The binder covers a mixed surface on a Knr4/Smi1-like domain-containing protein from Prosthecobacter. An acidic helix runs along one side of the site, with strands and loops beside it, and aromatic and aliphatic side chains lie among the charges. Every structure here is a model, and every outcome is a prediction drawn from the modeled interface, with nothing measured.

Target sequence: MKVHPLTTDLQWDAEAPATAADLRALAAATPYALPEAYLDWLRRGNGGDGPISLDPGWLVCWCAEDVPVANAEYGVPFLAPGFWAFGSNGREELLAFDFRSSPAAIVMLPLEGLAPEEAIRLTPSFEEFLELAFQREG

Starting binder sequence: MTEEDERLIEEFLRLVEEARRGGSAAKIRLQAYYVEYLRRFRRALGDDDFEELVDNAYPPMRRRR

Here is the predicted structure of the unmutated complex.
Amino acid sequence: MKVHPLTTDLQWDAEAPATAADLRALAAATPYALPEAYLDWLRRGNGGDGPISLDPGWLVCWCAEDVPVANAEYGVPFLAPGFWAFGSNGREELLAFDFRSSPAAIVMLPLEGLAPEEAIRLTPSFEEFLELAFQREG
Amino acid sequence: MTEEDERLIEEFLRLVEEARRGGSAAKIRLQAYYVEYLRRFRRALGDDDFEELVDNAYPPMRRRR
């Protein structure tokens, strides 16, 4: 299967699939049980970037091996405990899991003044995030 | 605008070029650098020139799309 066939009308620039070793290393680097929908997404394409149908309008989904480095670089575990970032909008926000809920919601975290109280909820799960972000009808 | 401001903006533009060609690591570095200096760049350039700088940067830096 080609990476992300649901995005044929969106110009998604996907990477090659994540390997089992990539995902194992990612799981070891985070205290959270990452959603299966997210792991399956990386198995189809290990990150990528492109337009999406949700605000913020653009997604940079980091490859598995870069996720722990990015969380450390932005200080997410320290500044926003309970959150784990998986990407960004390429500008001033991260896209992250909010593990303070179960299932983890998907939120934007502003990079300037990064804190839990600044999180903006987008969808109640990663599965719904993908459905809304890549819907073909707009 | 100071000489140090100019050097920081030049480094930003270098990171933009890397991110255009690179994978997620280059984009992460660009975004981290941008966030660290965005207030300084806005003060040094003024709002109009700052928005032009950002609009001409790596495409994901744009608000729409």

The binder's second helix makes most of the contact. Its S24 and A25 hydrogen bond to target D66, I28 rests on target W62, A70 and Y74, and Q31 reaches into the middle of the site. Further along, the helix meets target R91, E92, L111 and E112, while the third helix touches target D49, W58 and R91. Substitutions are always in the binder, and each variant is compared with the parent sequence, the best design up to that point.

The first variant combines I28F, at the residue resting on target W62, A70 and Y74, with V35Y, at the residue against target L111. Predicted affinity falls sharply. No reliable pose emerges, so we can only suspect that one or both aromatic rings are too bulky.

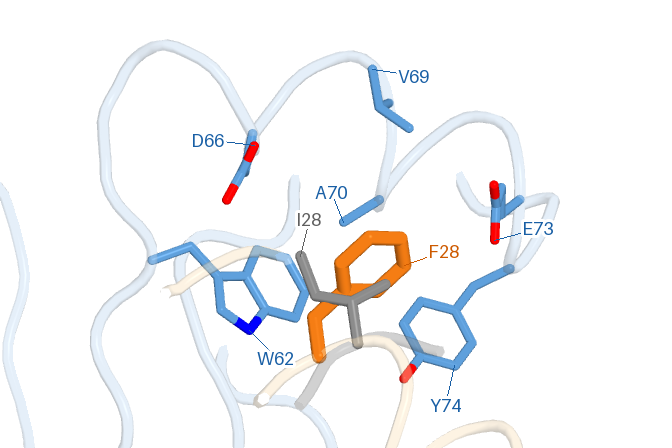
I28F beside target W62, A70 and Y74, with the old side chain gray, the new one orange and target residues blue. In every panel, a dashed line is a polar contact in that particular model; the description keeps to bonds found in a majority of the models.

Next come R39N and R62Q. Binder R39 forms a salt bridge with target E112, while R62 only grazes target R91. Predicted affinity is essentially unchanged, and the parent stays. Both new side chains make only marginal contact, and binder Y58 trades its hydrogen bond to target D49 for contact with G90. The salt bridge appears dispensable.

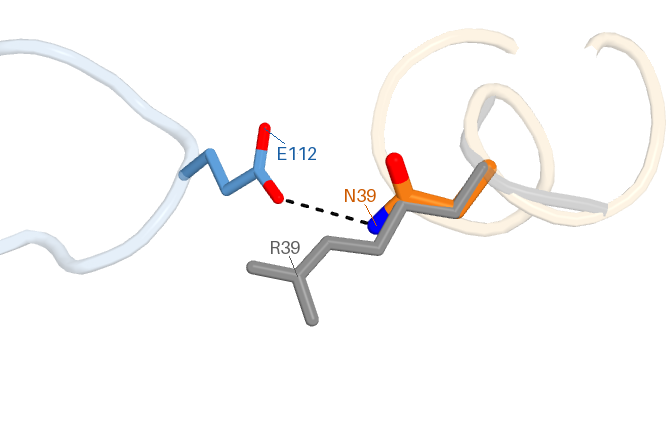
R39N near target E112.

R39H replaces the same bridging arginine, this time with V54T, at a valine lying against target R91. The variant ranks higher and becomes the parent sequence. H39 both hydrogen bonds to target E112 and packs against it, whereas T54 hardly reaches R91. A compact polar ring may suit this glutamate better than a long, flexible arginine, though the two substitutions are not separated.

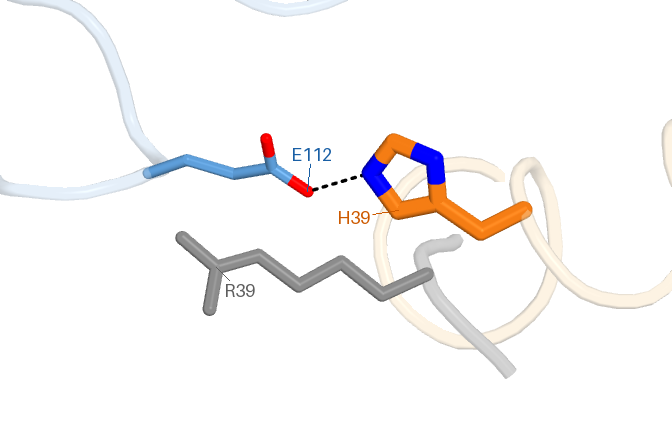
R39H near target E112.

Now consider I28L with Y58F. In the parent, I28 touches target W62 and Y74, and Y58 lies against target D49 and W58, hydrogen bonding to the aspartate. The pair is expected to reduce affinity and is dropped. L28 keeps the isoleucine's partners and adds A70, while F58, lacking a hydroxyl, moves to target G90 and R91. These contacts do not readily explain the decline.

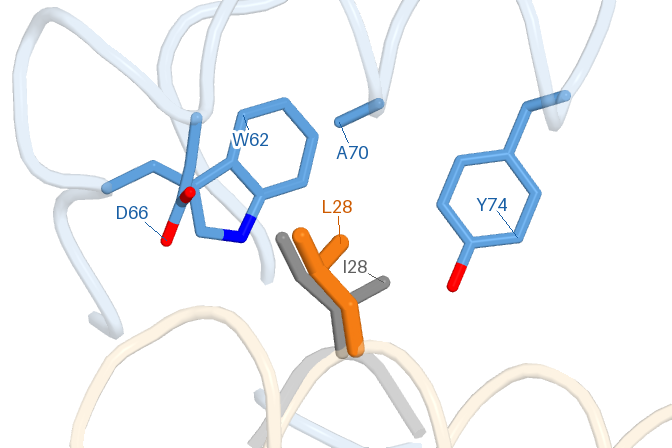
I28L among target W62, D66, A70 and Y74.

I28W and V35Q alter the binder's contacts with target W62 and Y74 and with target L111, respectively. This variant ranks lower. The tryptophan spreads across target W62, D66, V69, A70 and E73, and the glutamine still touches L111. Touching more residues need not mean fitting better: the large ring may sit awkwardly, or a polar amide may be a poor partner for leucine.

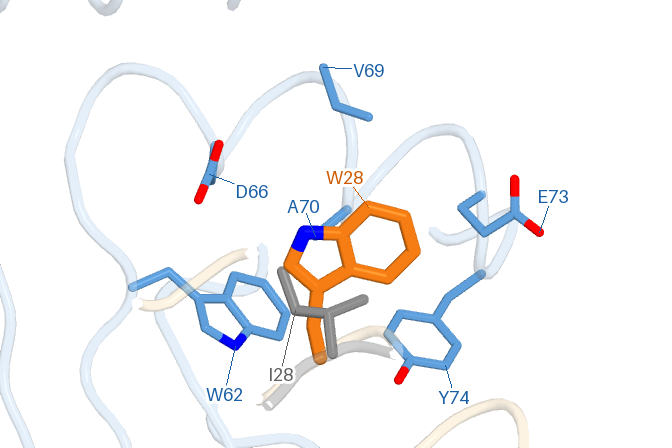
I28W beside target W62, D66, V69, A70, E73 and Y74.

The following variant carries R20L, Q31V and L38S. R20 has no lasting target contact, and L38 leans on target E92. Q31 hydrogen bonds to target Y74 and S88 and to the backbone of R91 and E93. Predicted affinity falls. V31 merely touches Y74 and G90, while L20 and S38 have no stable partner. Losing the glutamine's hydrogen bonds is a likely cost, since valine can replace none of them, but the lost packing at position 38 may also count.

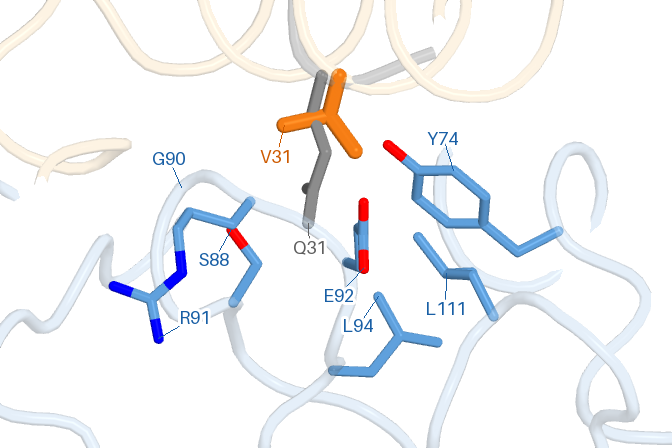
Q31V among target Y74, S88, G90, R91 and L111.

Y58F returns, now with L38M. The outgoing tyrosine contacts target D49 and W58, and the leucine contacts target E92. Predicted affinity rises, and both substitutions enter the parent sequence. M38 reaches E112 as well as E92, plausibly because its flexible chain can lie along the carbon stems of both glutamates. F58 again settles on G90 and R91, and binder Y34 and T54 gain hydrogen bonds to target E92 and R91. Since Y58F is acceptable here, I28L becomes the likelier culprit in their earlier pairing.

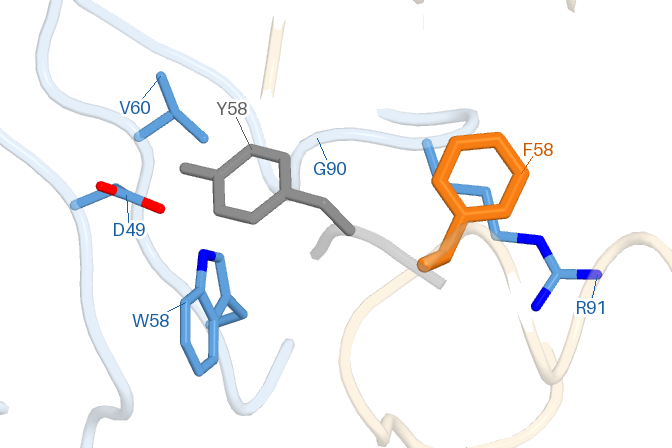
Y58F with target D49, W58, G90 and R91.

S24Q is paired with R64K. Binder S24 sits against target W62 and hydrogen bonds to D66 and the C63 backbone, while R64 has no persistent contact. The variant ranks far lower, and its placement on the target is uncertain. As R64K is a conservative change at a free position, S24Q is the stronger suspect. Serine forms its bonds at short range, where a glutamine probably has no room.

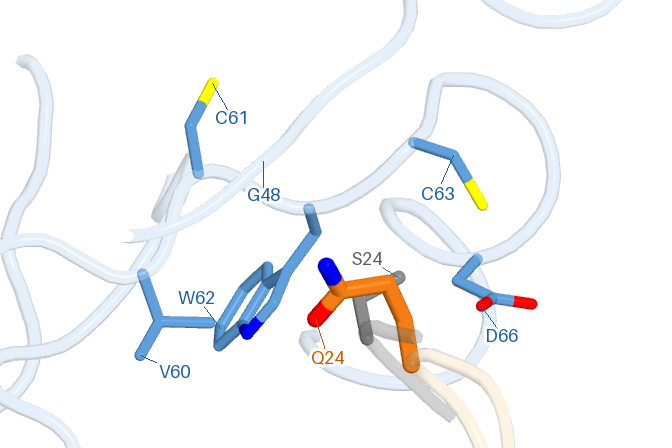
S24Q near target W62, C63 and D66.

M38R and H39D put charges in place of the methionine on target E92 and E112 and the histidine bonded to E112. Together they are expected to reduce affinity. R38 forms salt bridges with both glutamates, but D39 brings a negative charge close to E112. That repulsion, with the loss of the histidine's contacts, may outweigh anything the arginine offers.

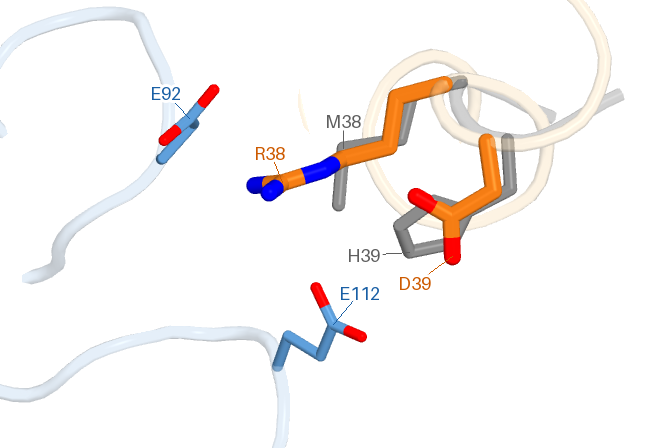
M38R and H39D beside target E92 and E112.

We turn to A32K and Y33H. The alanine scarcely reaches target E73 and Y74, and the tyrosine has no regular partner on the target. This variant ranks higher and takes over as the parent sequence. K32 lies along E73 and Y74 and forms a salt bridge with E73, and binder Q31 gains packing against Y74. H33 stays out of contact, so the lysine probably helps by occupying space that alanine leaves empty, although it is not tested alone.

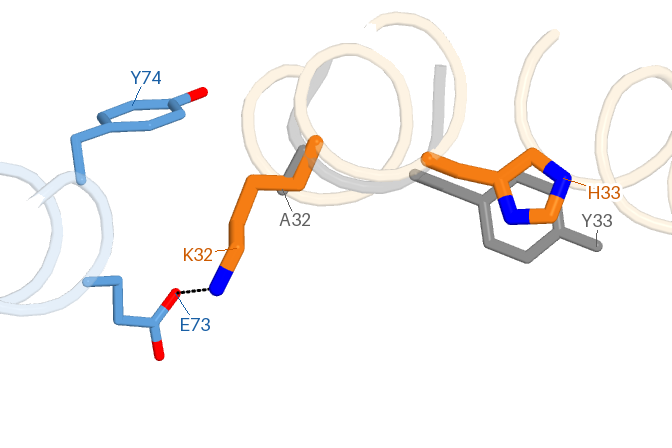
A32K and Y33H, shown with target E73 and Y74.

P59D, P60Y and M61V rewrite a stretch of the third helix. P59 touches target W58, M61 touches target R91, and P60 has no steady partner in this parent. Predicted affinity rises, and all three are carried forward. None of the new side chains holds a target contact, but the pose shifts. Binder D55 now forms a salt bridge with target R91, and binder R62 lies on target W58 and hydrogen bonds to the N89 backbone. The benefit seems indirect, perhaps because removing the prolines frees the backbone to reposition its other side chains.

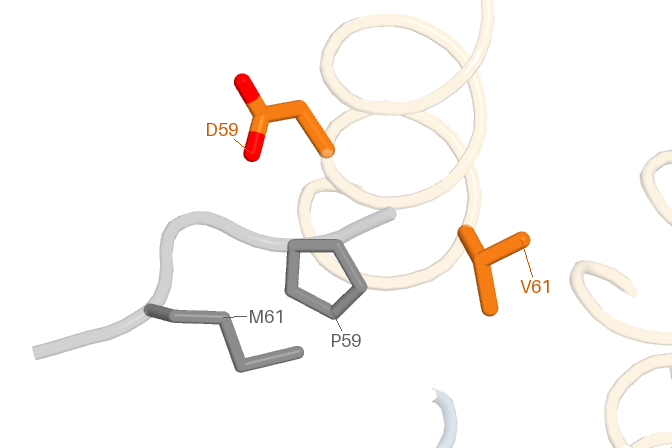
M61V and P59D, with the parent superimposed on the variant's pose and no target residue near enough to draw.

M38H and R65Y replace the methionine on target E92 and E112 and a terminal arginine that brushes target D13. Predicted affinity drops steeply. H38 hydrogen bonds to E112 but loses the methionine's packing, and Y65 finds no partner. The binder also shifts, breaking the contacts of its Q31, Y34 and R62 with target Y74, R91 and N89, respectively. One new hydrogen bond seems poor compensation for this wider disturbance.

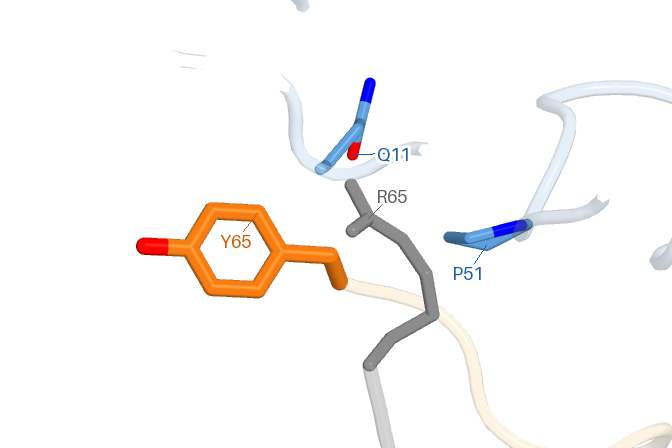
R65Y near target Q11 and P51, with the parent superimposed on the variant's pose.

Another variant combines K27L, M38F and F58E, whose original residues rest on target V60, on E92 and E112, and on R91, respectively. It ranks far lower. L27 keeps V60, F38 retains only E112, and E58 makes a salt bridge with R91. The contacts alone do not account for so large a fall. A rigid ring may fit position 38 poorly, or an extra negative charge may be unwelcome on this largely acidic surface.

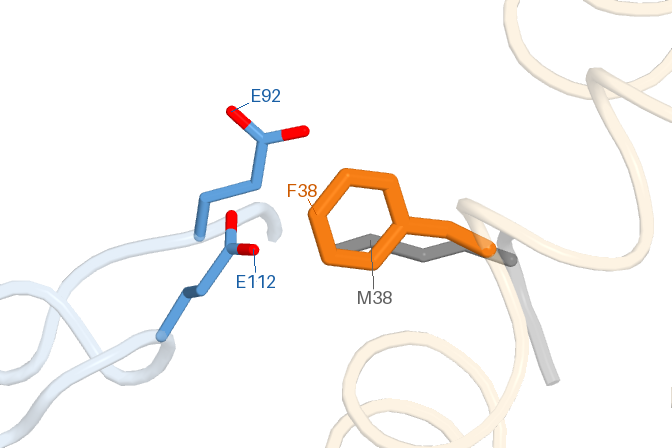
M38F beside target E92 and E112.

K32L removes the lysine that packs against target E73 and Y74 and pairs with E73, while R65P removes the faint contact with target D13. Predicted affinity holds about level, so the parent is retained. L32 covers the same residues without a salt bridge, and P65 makes no lasting contact. This suggests that position 32 contributes more through its bulk than through its charge.

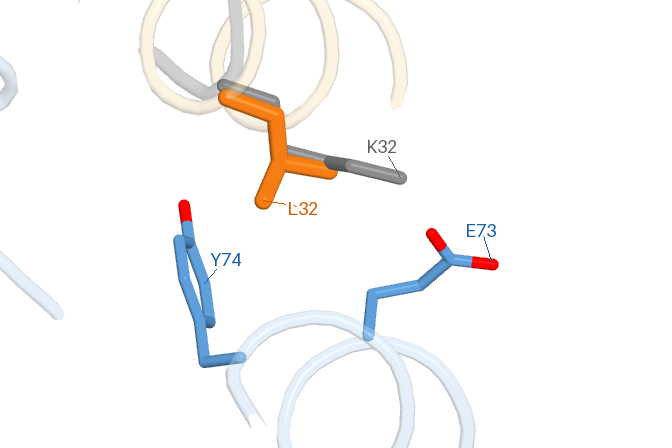
K32L beside target E73 and Y74.

V35Y appears again, alongside R62W and R65Q. V35 touches target L111, R62 engages target W58 and the N89 backbone, and R65 skims target D13. The combination is expected to reduce affinity greatly. Y35 stays on L111, and Q65 is free. W62 of the binder spreads over target D49, W58, V60 and G90 but loses the bond to N89, and binder K27 leaves V60. Either aromatic residue could be responsible, though both variants containing V35Y rank far below their parents.

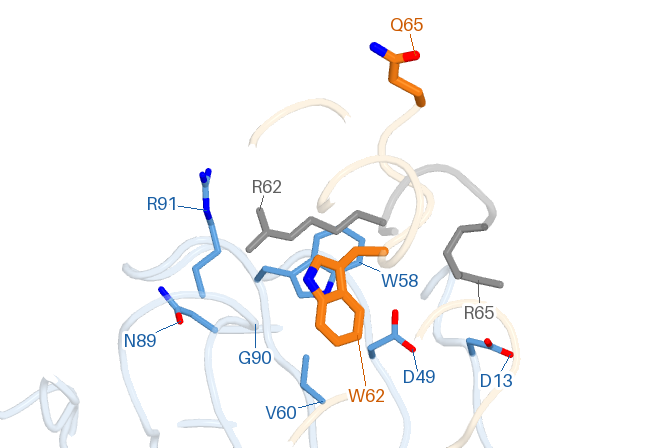
R62W and R65Q, shown with target D13, D49, W58, V60, N89 and G90.

Q31L, K32L and Y34F each strip a polar group from the second helix. Q31 hydrogen bonds to target Y74, S88 and the R91 backbone, K32 pairs with target E73, and Y34 hydrogen bonds to target E92. Predicted affinity falls sharply, and the model gives no dependable pose. Because K32L is tolerated in an earlier variant, the likelier cause is the loss of hydrogen bonding at position 31, position 34 or both.

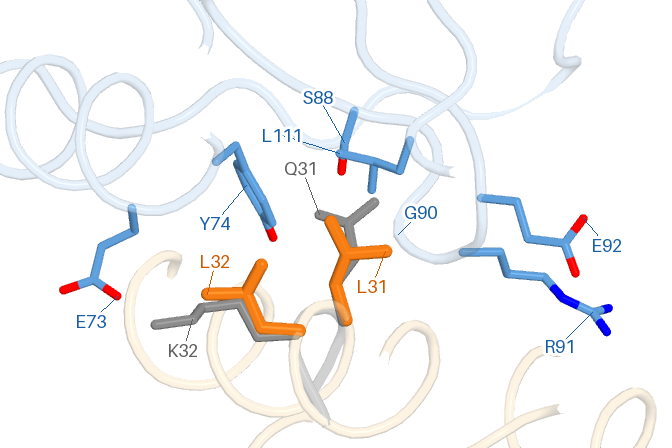
Q31L and K32L near target E73, Y74, S88 and R91, with the variant laid onto the parent's pose.

The best design overall is the parent sequence established by P59D, P60Y and M61V, which also carries A32K, Y33H, L38M, R39H, V54T and Y58F. Its predicted affinity is far above that of the starting binder, and its interface is modeled with confidence.

Final binder sequence: MTEEDERLIEEFLRLVEEARRGGSAAKIRLQKHYVEYMHRFRRALGDDDFEELTDNAFDYVRRRR

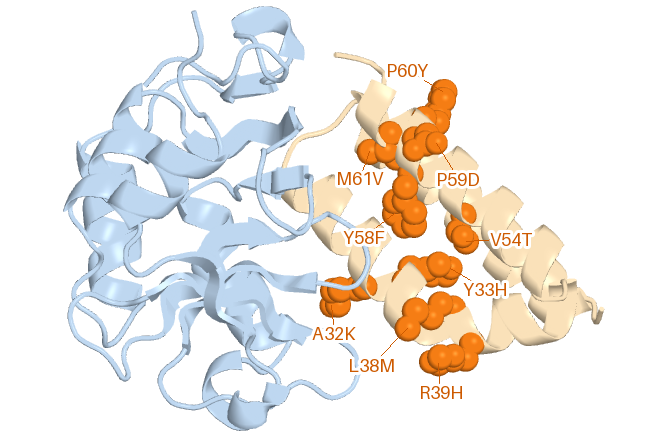
The final complex, with the target pale blue, the binder pale orange and side chains that differ from the start as orange spheres.

For this target, the predictions favor a helix with a small hydrogen-bonding serine at position 24, next to target C63 and D66, and isoleucine at 28, against W62, A70 and Y74. They favor glutamine at 31 for the polar center around target Y74, S88 and R91, and tyrosine at 34 for E92. Lysine or leucine at 32 covers target E73 and Y74, and a compact valine at 35 meets L111. At the target's E92 and E112, the preferred pair is a flexible methionine at 38 and histidine at 39. From the third helix, binder D55 and F58 engage target R91, and R62 reaches W58 and N89, an arrangement seen once the prolines at 59 and 60 and the methionine at 61 are replaced.

Most of these preferences are inferred from combined substitutions. With that caution, the predictions argue against larger side chains at 24, 28 and 35, a nonpolar residue at 31, rings at 38, and an acidic residue at 39 facing target E112.